# Designing a helical minibinder against a sulfurtransferase

The target is a sulfurtransferase, or possibly one domain of it, from a Xanthomonadales bacterium.

Target sequence: MNDSLEVGNGDVLPLDEYGHLRNRDDWSPVVADRMAEQDGIELSNQHWLVIEILREYFDEFGIESPMRVLVSRLKMRGSGAWANSRALYQLFPEGPVRQGSRYGGLPIPLSCI

Starting binder, 89 residues: SEEEELKRRLKRLIKKLALAIFLYARAIAKMLDKALDRIESSEELSEEDIEEIEEAIEDAKETVEDMLTIAKKILEKIKETLEELKEAQ

Co-folded model of the target and the binder:
């Protein structure tokens, strides 16, 4: 089990037992890219929009976003064409909220533990 | 020992249950506060105001349902751990 993540300049960031950032303040877009790379995913503009929504929801409420809210907020941003569960799971095969939370430097969703 | 590991797991699960309930209750309170703020924003509520209030209440309802789902899953794990502890004695 990896308990750290290596980023750009050789800095090493601590991870929790689930592979999520231990300290949210360590997060940056580089961290997101590194974590997605571990899953074989190259983050597209659609991925980044999902990550942004998840981070905003967590900042506001301190819990993970439900899928309904994620879909609704994507629609509000003009992303209605792909704001649905099928498209989201194509972007994040192991789960949009689970993988998006990890890439977004958020704790593992309580529903996943 | 196996018994000591089971006791540690049980303690961790109980603490996680308490934390999950606390975090979700706090989120629900914030959602309800948003509804109250909208109600208090003017003497006359527009159709948009009513829709925002309805959305906040629906968000709170869904969050209550999620909290219960998570709590039930943790309680089931606690039950399973207690059964294992009984078998280890």
């Amino acid at each position: 089990m990896n308990d750290s993540l290596e980023v750009g300049n050789g800095d090493v960031l601590p991870l929790d037992e689930y592979g999520h950032l231990r300290n949210r303040d360590d997060w940056s877009p580089v961290v997101a890219d590194r974590m997605a790379e571990q899953d074989g995913i190259e983050l597209s503009n659609q991925h980044w929009l999902v990550i942004e929504i998840l981070r905003e929801y967590f900042d506001e409420f301190g819990i993970e976003s439900p899928m309904r809210v994620l879909v609704s907020r994507l629609k509000m941003r003009g992303s209605g064409a792909w704001a649905n569960s099928r498209a989201l799971y194509q972007l994040f095969p192991e789960g949009p909220v689970r993988q998006g939370s990890r890439y977004g430097g958020l704790p593992i969703p309580l529903s996943c533990i | 020992s196996e018994e000591e590991e089971l006791k540690r797991r049980l303690k961790r699960l109980i603490k996680k249950l308490a934390l999950a309930i606390f975090l979700y209750a706090r989120a629900i309170a914030k959602m309800l506060d948003k509804a109250l703020d909208r109600i208090e924003s003017s003497e006359e509520l527009s159709e948009e105001d009513i829709e925002e209030i309805e959305e906040a209440i629906e968000d709170a309802k869904e969050t209550v349902e999620d909290m219960l789902t998570i709590a039930k899953k943790i309680l089931e794990k606690i039950k399973e751990t207690l059964e294992e502890l009984k078998e280890a004695q």

The site combines the target's helical residues Y57, E60, F61, R68, V69, L110 and S111 with loop residues I63, E64, P66 and I113. The binder meets it with two helices. Nothing here is measured in a laboratory: both structures and outcomes are computed.

Each variant is built from and compared with the reference, the best design so far. Mutations always refer to the binder.

## The first helix and the target's nonpolar surface

K16Y/D66E/K73L scores below the starting design. Tyrosine rests against target I113 as lysine did, and position 73 makes no lasting contact either way. D66 only grazed target P66, whereas the longer glutamate comes near target E64, so repulsion between like charges may contribute.

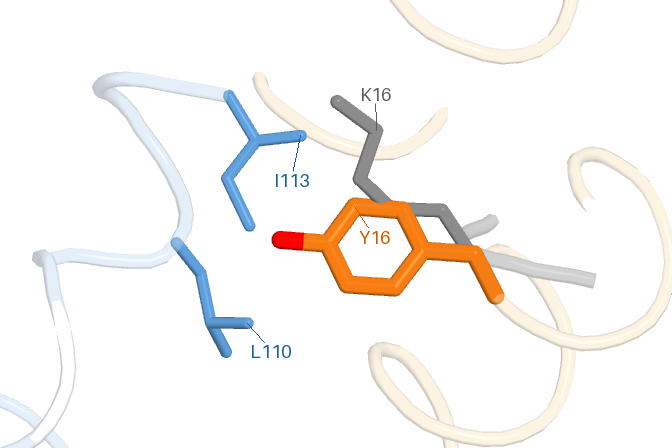
Binder K16Y near target L110 and I113, with the old side chain gray, the new one orange and target residues blue. Dashes in these pictures mark polar contacts in a single prediction; the text follows the consensus of the predictions, so the two can differ.

A27V is predicted to be strongly deleterious. The alanine, on the first helix, nestles against target F61 and I63; with valine, the binder cannot be placed reliably. The space probably has no room for a branched side chain.

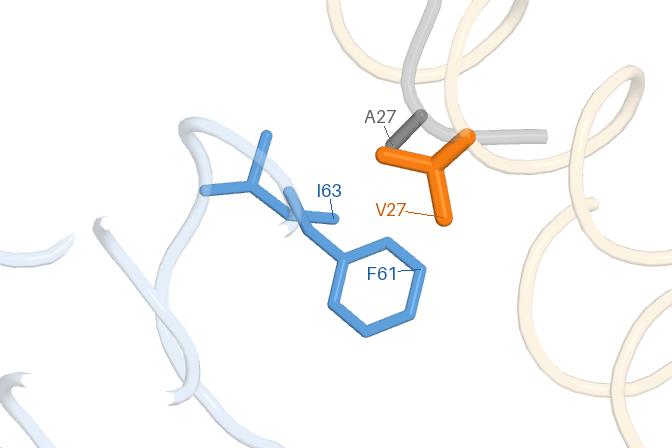
Binder A27V with target F61 and I63.

With Y24S/M31N/D59Y, the modelled interaction gets much weaker, and no dependable binding mode emerges. Y24 had covered target I63 and L110 and hydrogen-bonded to E64, M31 had touched F61, and D59 had paired with R68. Small polar residues are poor substitutes for the first two, although the three effects cannot be separated.

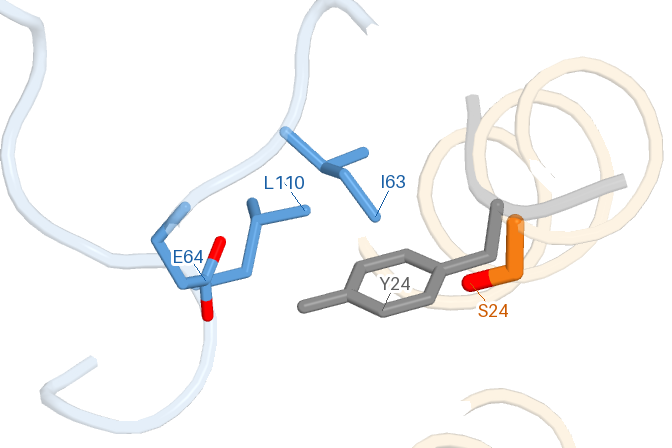
Binder Y24S, overlaid on the reference pose, with target I63, E64 and L110.

## The charged rim at target E60 and R68

K34S/D59S/D66W is computed to be unfavorable. The serines give up salt bridges to target E60 and R68, along with K34's packing on F61. Tryptophan reaches target S111 and binder L23 settles against L110, but these gains apparently do not compensate.

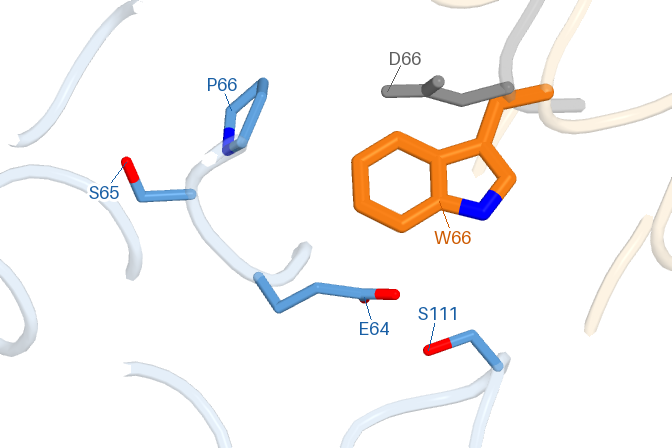
Binder D66W with target E64, S65, P66 and S111.

A27G/K30F/K34R scores far below the reference. Arginine keeps the salt bridge to target E60; phenylalanine still meets F61 but loses lysine's hydrogen bond to the E60 backbone. Glycine scarcely reaches F61, no longer packs against I63, and tends to destabilize helices. Alongside A27V, this suggests that alanine is the size that fits, though glycine is not tested alone.

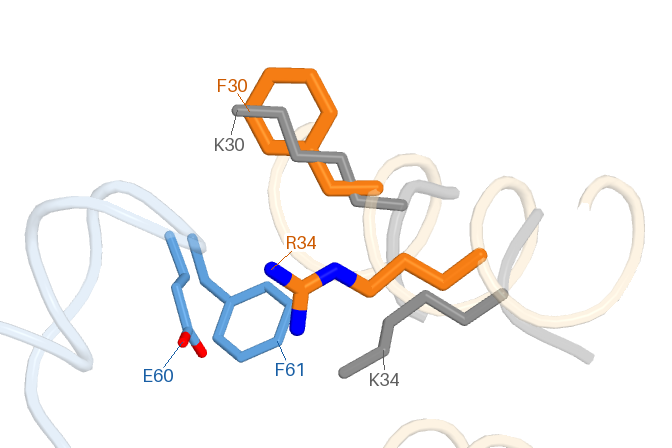
Binder K34R and K30F with target E60 and F61.

## Around the target's C-terminus

K16R/E54K is predicted to be beneficial and becomes the reference. Arginine lies against target I113 as lysine did, position 54 has no regular target partner before or after, and binder A27 loses its packing on F61. These contacts do not explain the gain.

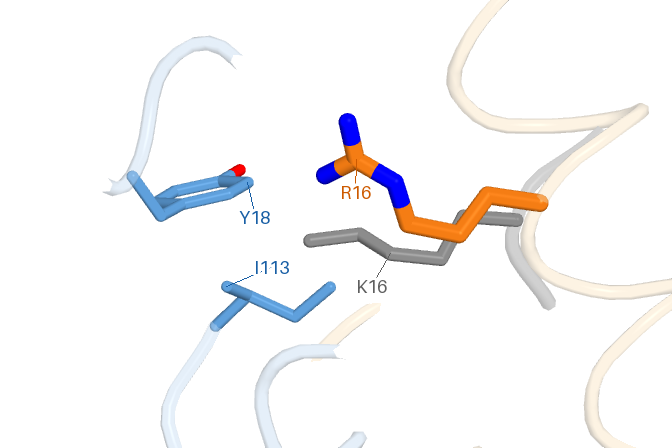
Binder K16R with target Y18 and I113.

Y24D/K30A/M31Q is computed to be highly unfavorable, leaving the binder's placement uncertain. Aspartate replaces the ring that covered target I63 and L110, and would put negative charge near E64. The other mutations shorten or make polar the side chains flanking target F61, so several losses probably combine.

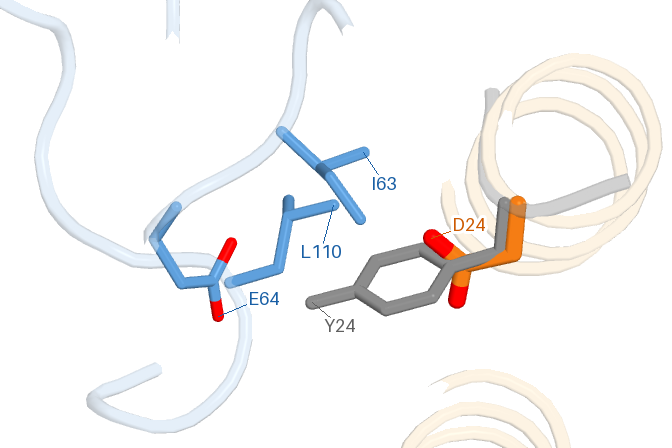
Binder Y24D, overlaid on the reference pose, with target I63, E64 and L110.

The modelled interaction gets weaker with A20K/E62S. Where alanine just brushed target L110, lysine packs against L110 and I113 and hydrogen-bonds to their backbones. However, binder R16 leaves I113, Y24 loses its bond to E64, and serine gives up glutamate's packing on P66 and salt bridge with R68. New contacts can come at the expense of existing ones.

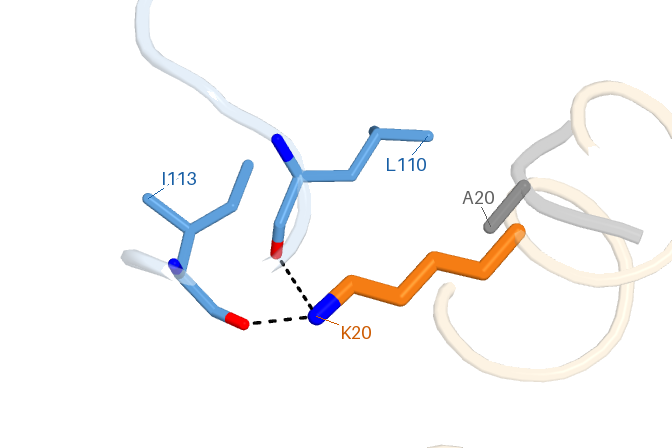
Binder A20K with target L110 and I113.

## The second helix and its neighbors

E62Q scores above the reference and replaces it. Glutamine stays against target R68 but loses the salt bridge and the P66 contact, while binder A27 regains F61. Perhaps a neutral amide is easier to bury beside a site that also carries acidic groups. A salt bridge is not automatically the best option.

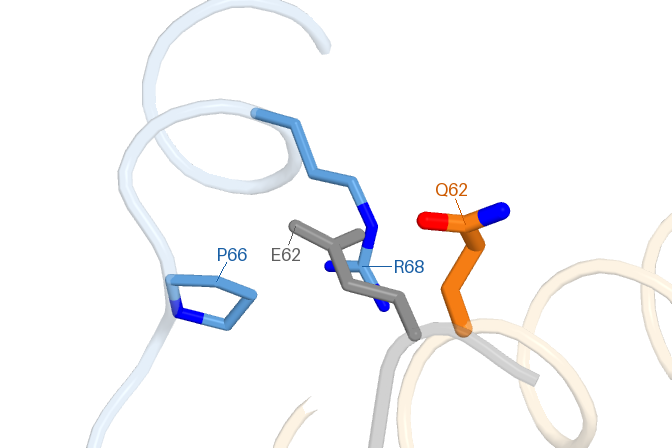
Binder E62Q with target P66 and R68.

R16G/K30I/I70Q is predicted to be deleterious. Glycine abandons target I113, isoleucine at 30 stays on F61, and position 70 trades packing on S111 for a hydrogen bond to the L110 backbone. Binder K77 gains a bond to the I113 backbone, but the Y24–E64 bond and A27–F61 packing disappear, possibly reflecting a shifted fit.

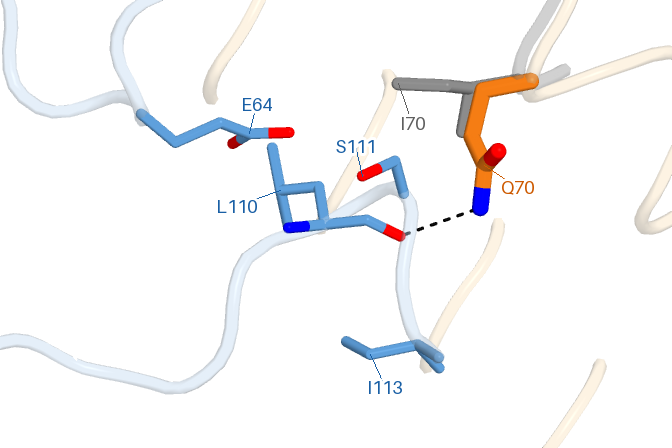
Binder I70Q with target E64, L110, S111 and I113.

For L23S/Q62I, the modelled interaction gets far weaker. Isoleucine still meets target R68, and serine, like leucine, only skims G62, I63 and L110. The contacts offer little explanation. Leucine may help hold the binder's helices together, or position 62 may need its polar group.

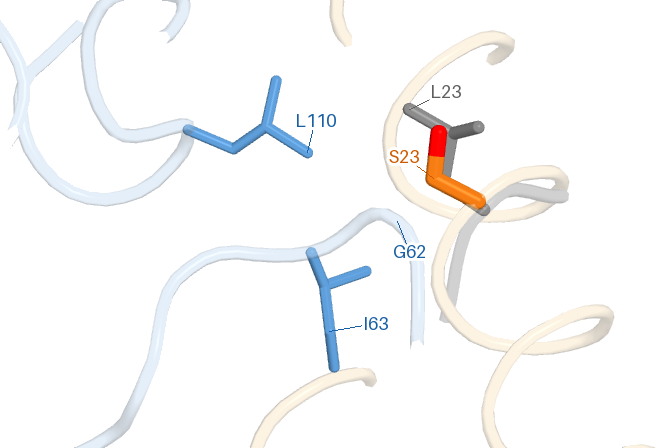
Binder L23S with target G62, I63 and L110.

A20V/D59L/K61R is computed to be favorable, and all three mutations are carried forward. Valine turns a glancing contact with target L110 into real packing. D59 has no stable partner in the reference, whereas leucine reaches target F61. Binder position 61 remains without a target contact, and Q62 gains hydrogen bonds to R68. Better coverage of nonpolar surface is a plausible cause, but no single mutation can be credited.

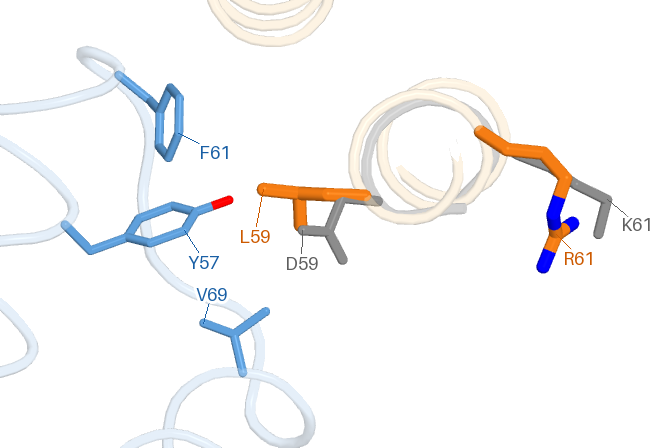
Binder D59L and K61R with target Y57, F61 and V69.

## The binder's outer positions

K73E is predicted to be neutral, so the reference stays. Neither side chain at this second-helix position engages the target, which probably explains why reversing the charge matters so little.

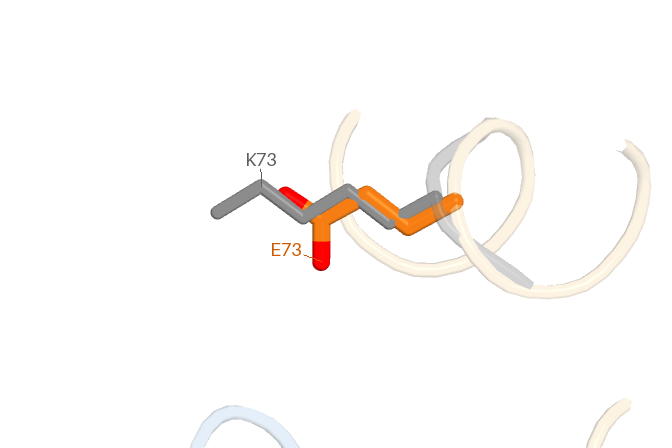
Binder K73E, with no target residue near enough to show.

E3A/K73E scores about level with the reference and is not kept. It adds the removal of a charge near the binder's N-terminus, and both positions remain out of contact.

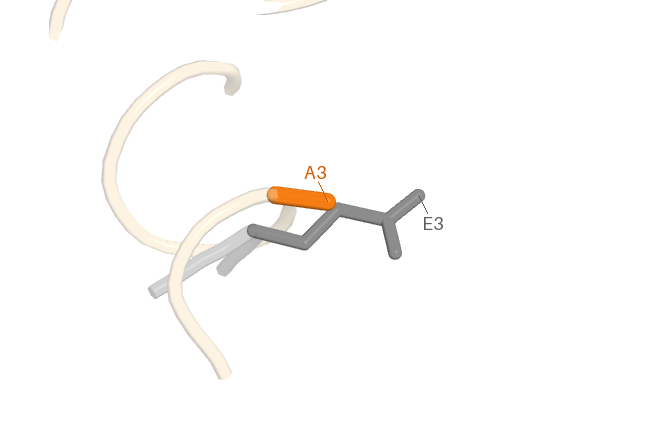
Binder E3A, with no target residue in range.

With E4R, the modelled interaction is essentially unchanged. Glutamate and arginine both suit an exposed helix surface, and neither has a lasting target partner here.

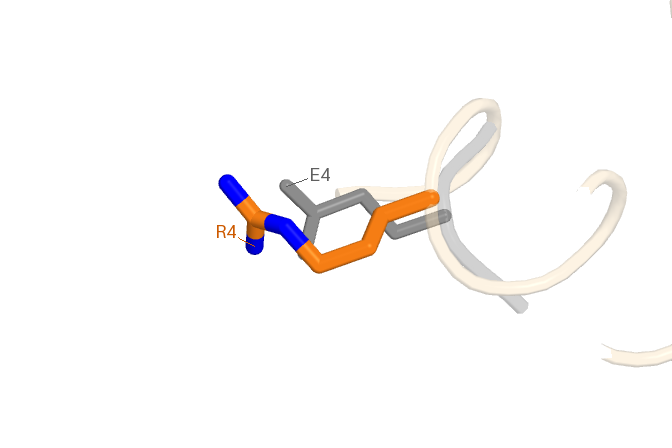
Binder E4R, with no target residue nearby.

## Along the first helix

L23N/M31A/R61K is predicted to be severely deleterious. Alanine hardly reaches target F61, against which methionine packed. Asparagine keeps leucine's faint contact with I63 and L110, but is polar and a poorer helix former. Binder position 61 returns to lysine, still without a target contact, making the first two mutations the likelier causes.

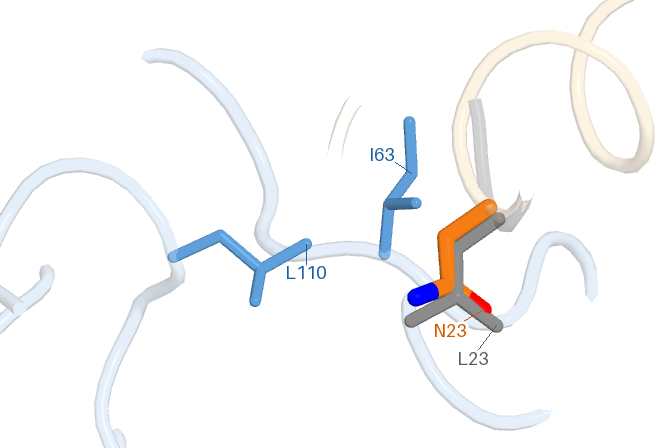
Binder L23N with target I63 and L110.

R16M is computed to be neutral and is not adopted. In this reference, arginine both packs against target I113 and hydrogen-bonds to its backbone; methionine keeps only the packing. That bond and the positive charge therefore seem dispensable.

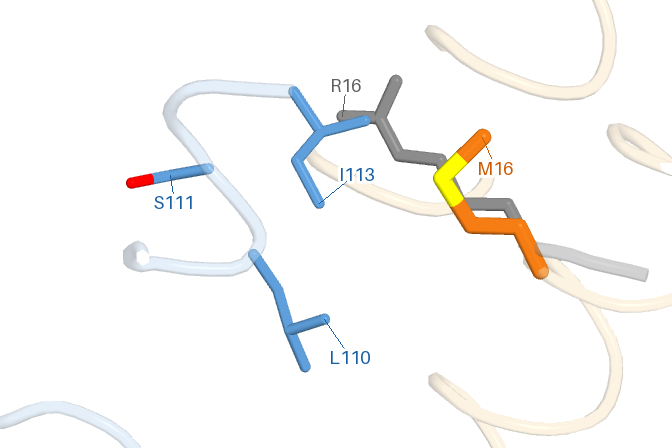
Binder R16M with target L110, S111 and I113.

E3A alone scores about the same as the reference. Neither residue engages the target, consistent with its result alongside K73E.

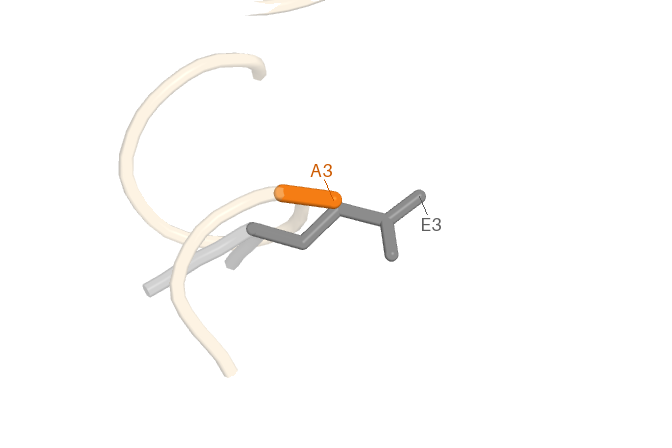
Binder E3A, with no target residue close enough to draw.

L23N/M31L scores far below the reference. Leucine at 31 preserves packing on target F61, and asparagine still grazes I63 and L110. Binder K30 gains a bond to the E60 backbone, while L59 loses F61. Every variant with a polar residue at 23 fares much worse, suggesting that L23 matters more than its light contacts imply, although it is never changed alone.

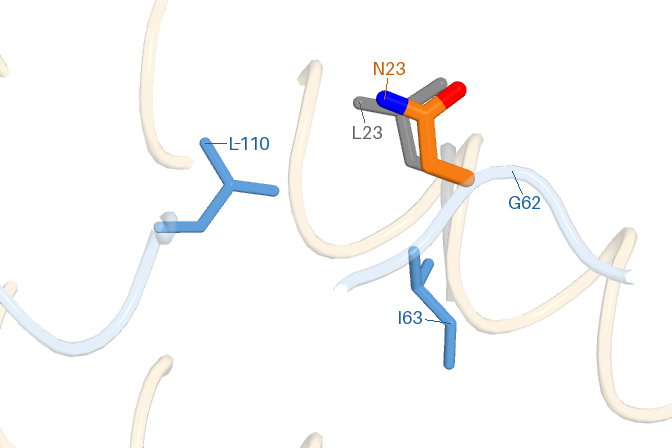
Binder L23N with target G62, I63 and L110.

## What the target wants

The best design carries K16R/A20V/E54K/D59L/K61R/E62Q. It scores far above the start, and its interface is predicted with confidence.

Final sequence: SEEEELKRRLKRLIKRLALVIFLYARAIAKMLDKALDRIESSEELSEEDIEEIKEAIELARQTVEDMLTIAKKILEKIKETLEELKEAQ

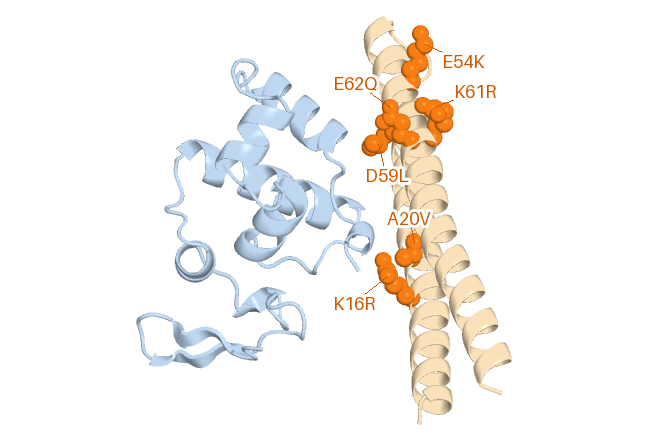
The final complex, with the target pale blue, the binder pale orange and side chains that differ from the start as orange spheres.

The predictions favor nonpolar coverage of target F61, I63 and L110. Binder A27, M31, L59 and the aliphatic stems of K30 and K34 surround F61. Y24 spans I63 and L110 while hydrogen-bonding to E64, and V20 adds packing on L110. The clearest size limit is at position 27, where alanine fits and valine is disfavored. The case for keeping L23, Y24 and M31 rests on combined mutations.

At the rim, the predictions favor neutral, polar Q62 against target R68, with salt bridges from binder K34 to E60 and D66 to R68. A long side chain at 16, arginine or methionine, covers target I113, and I70 rests on S111. Binder positions 3, 4 and 73 tolerate the charge changes tried. The changes to avoid are crowding position 27, putting polar residues at 23, and shrinking or adding polarity to the side chains at 24 and 31.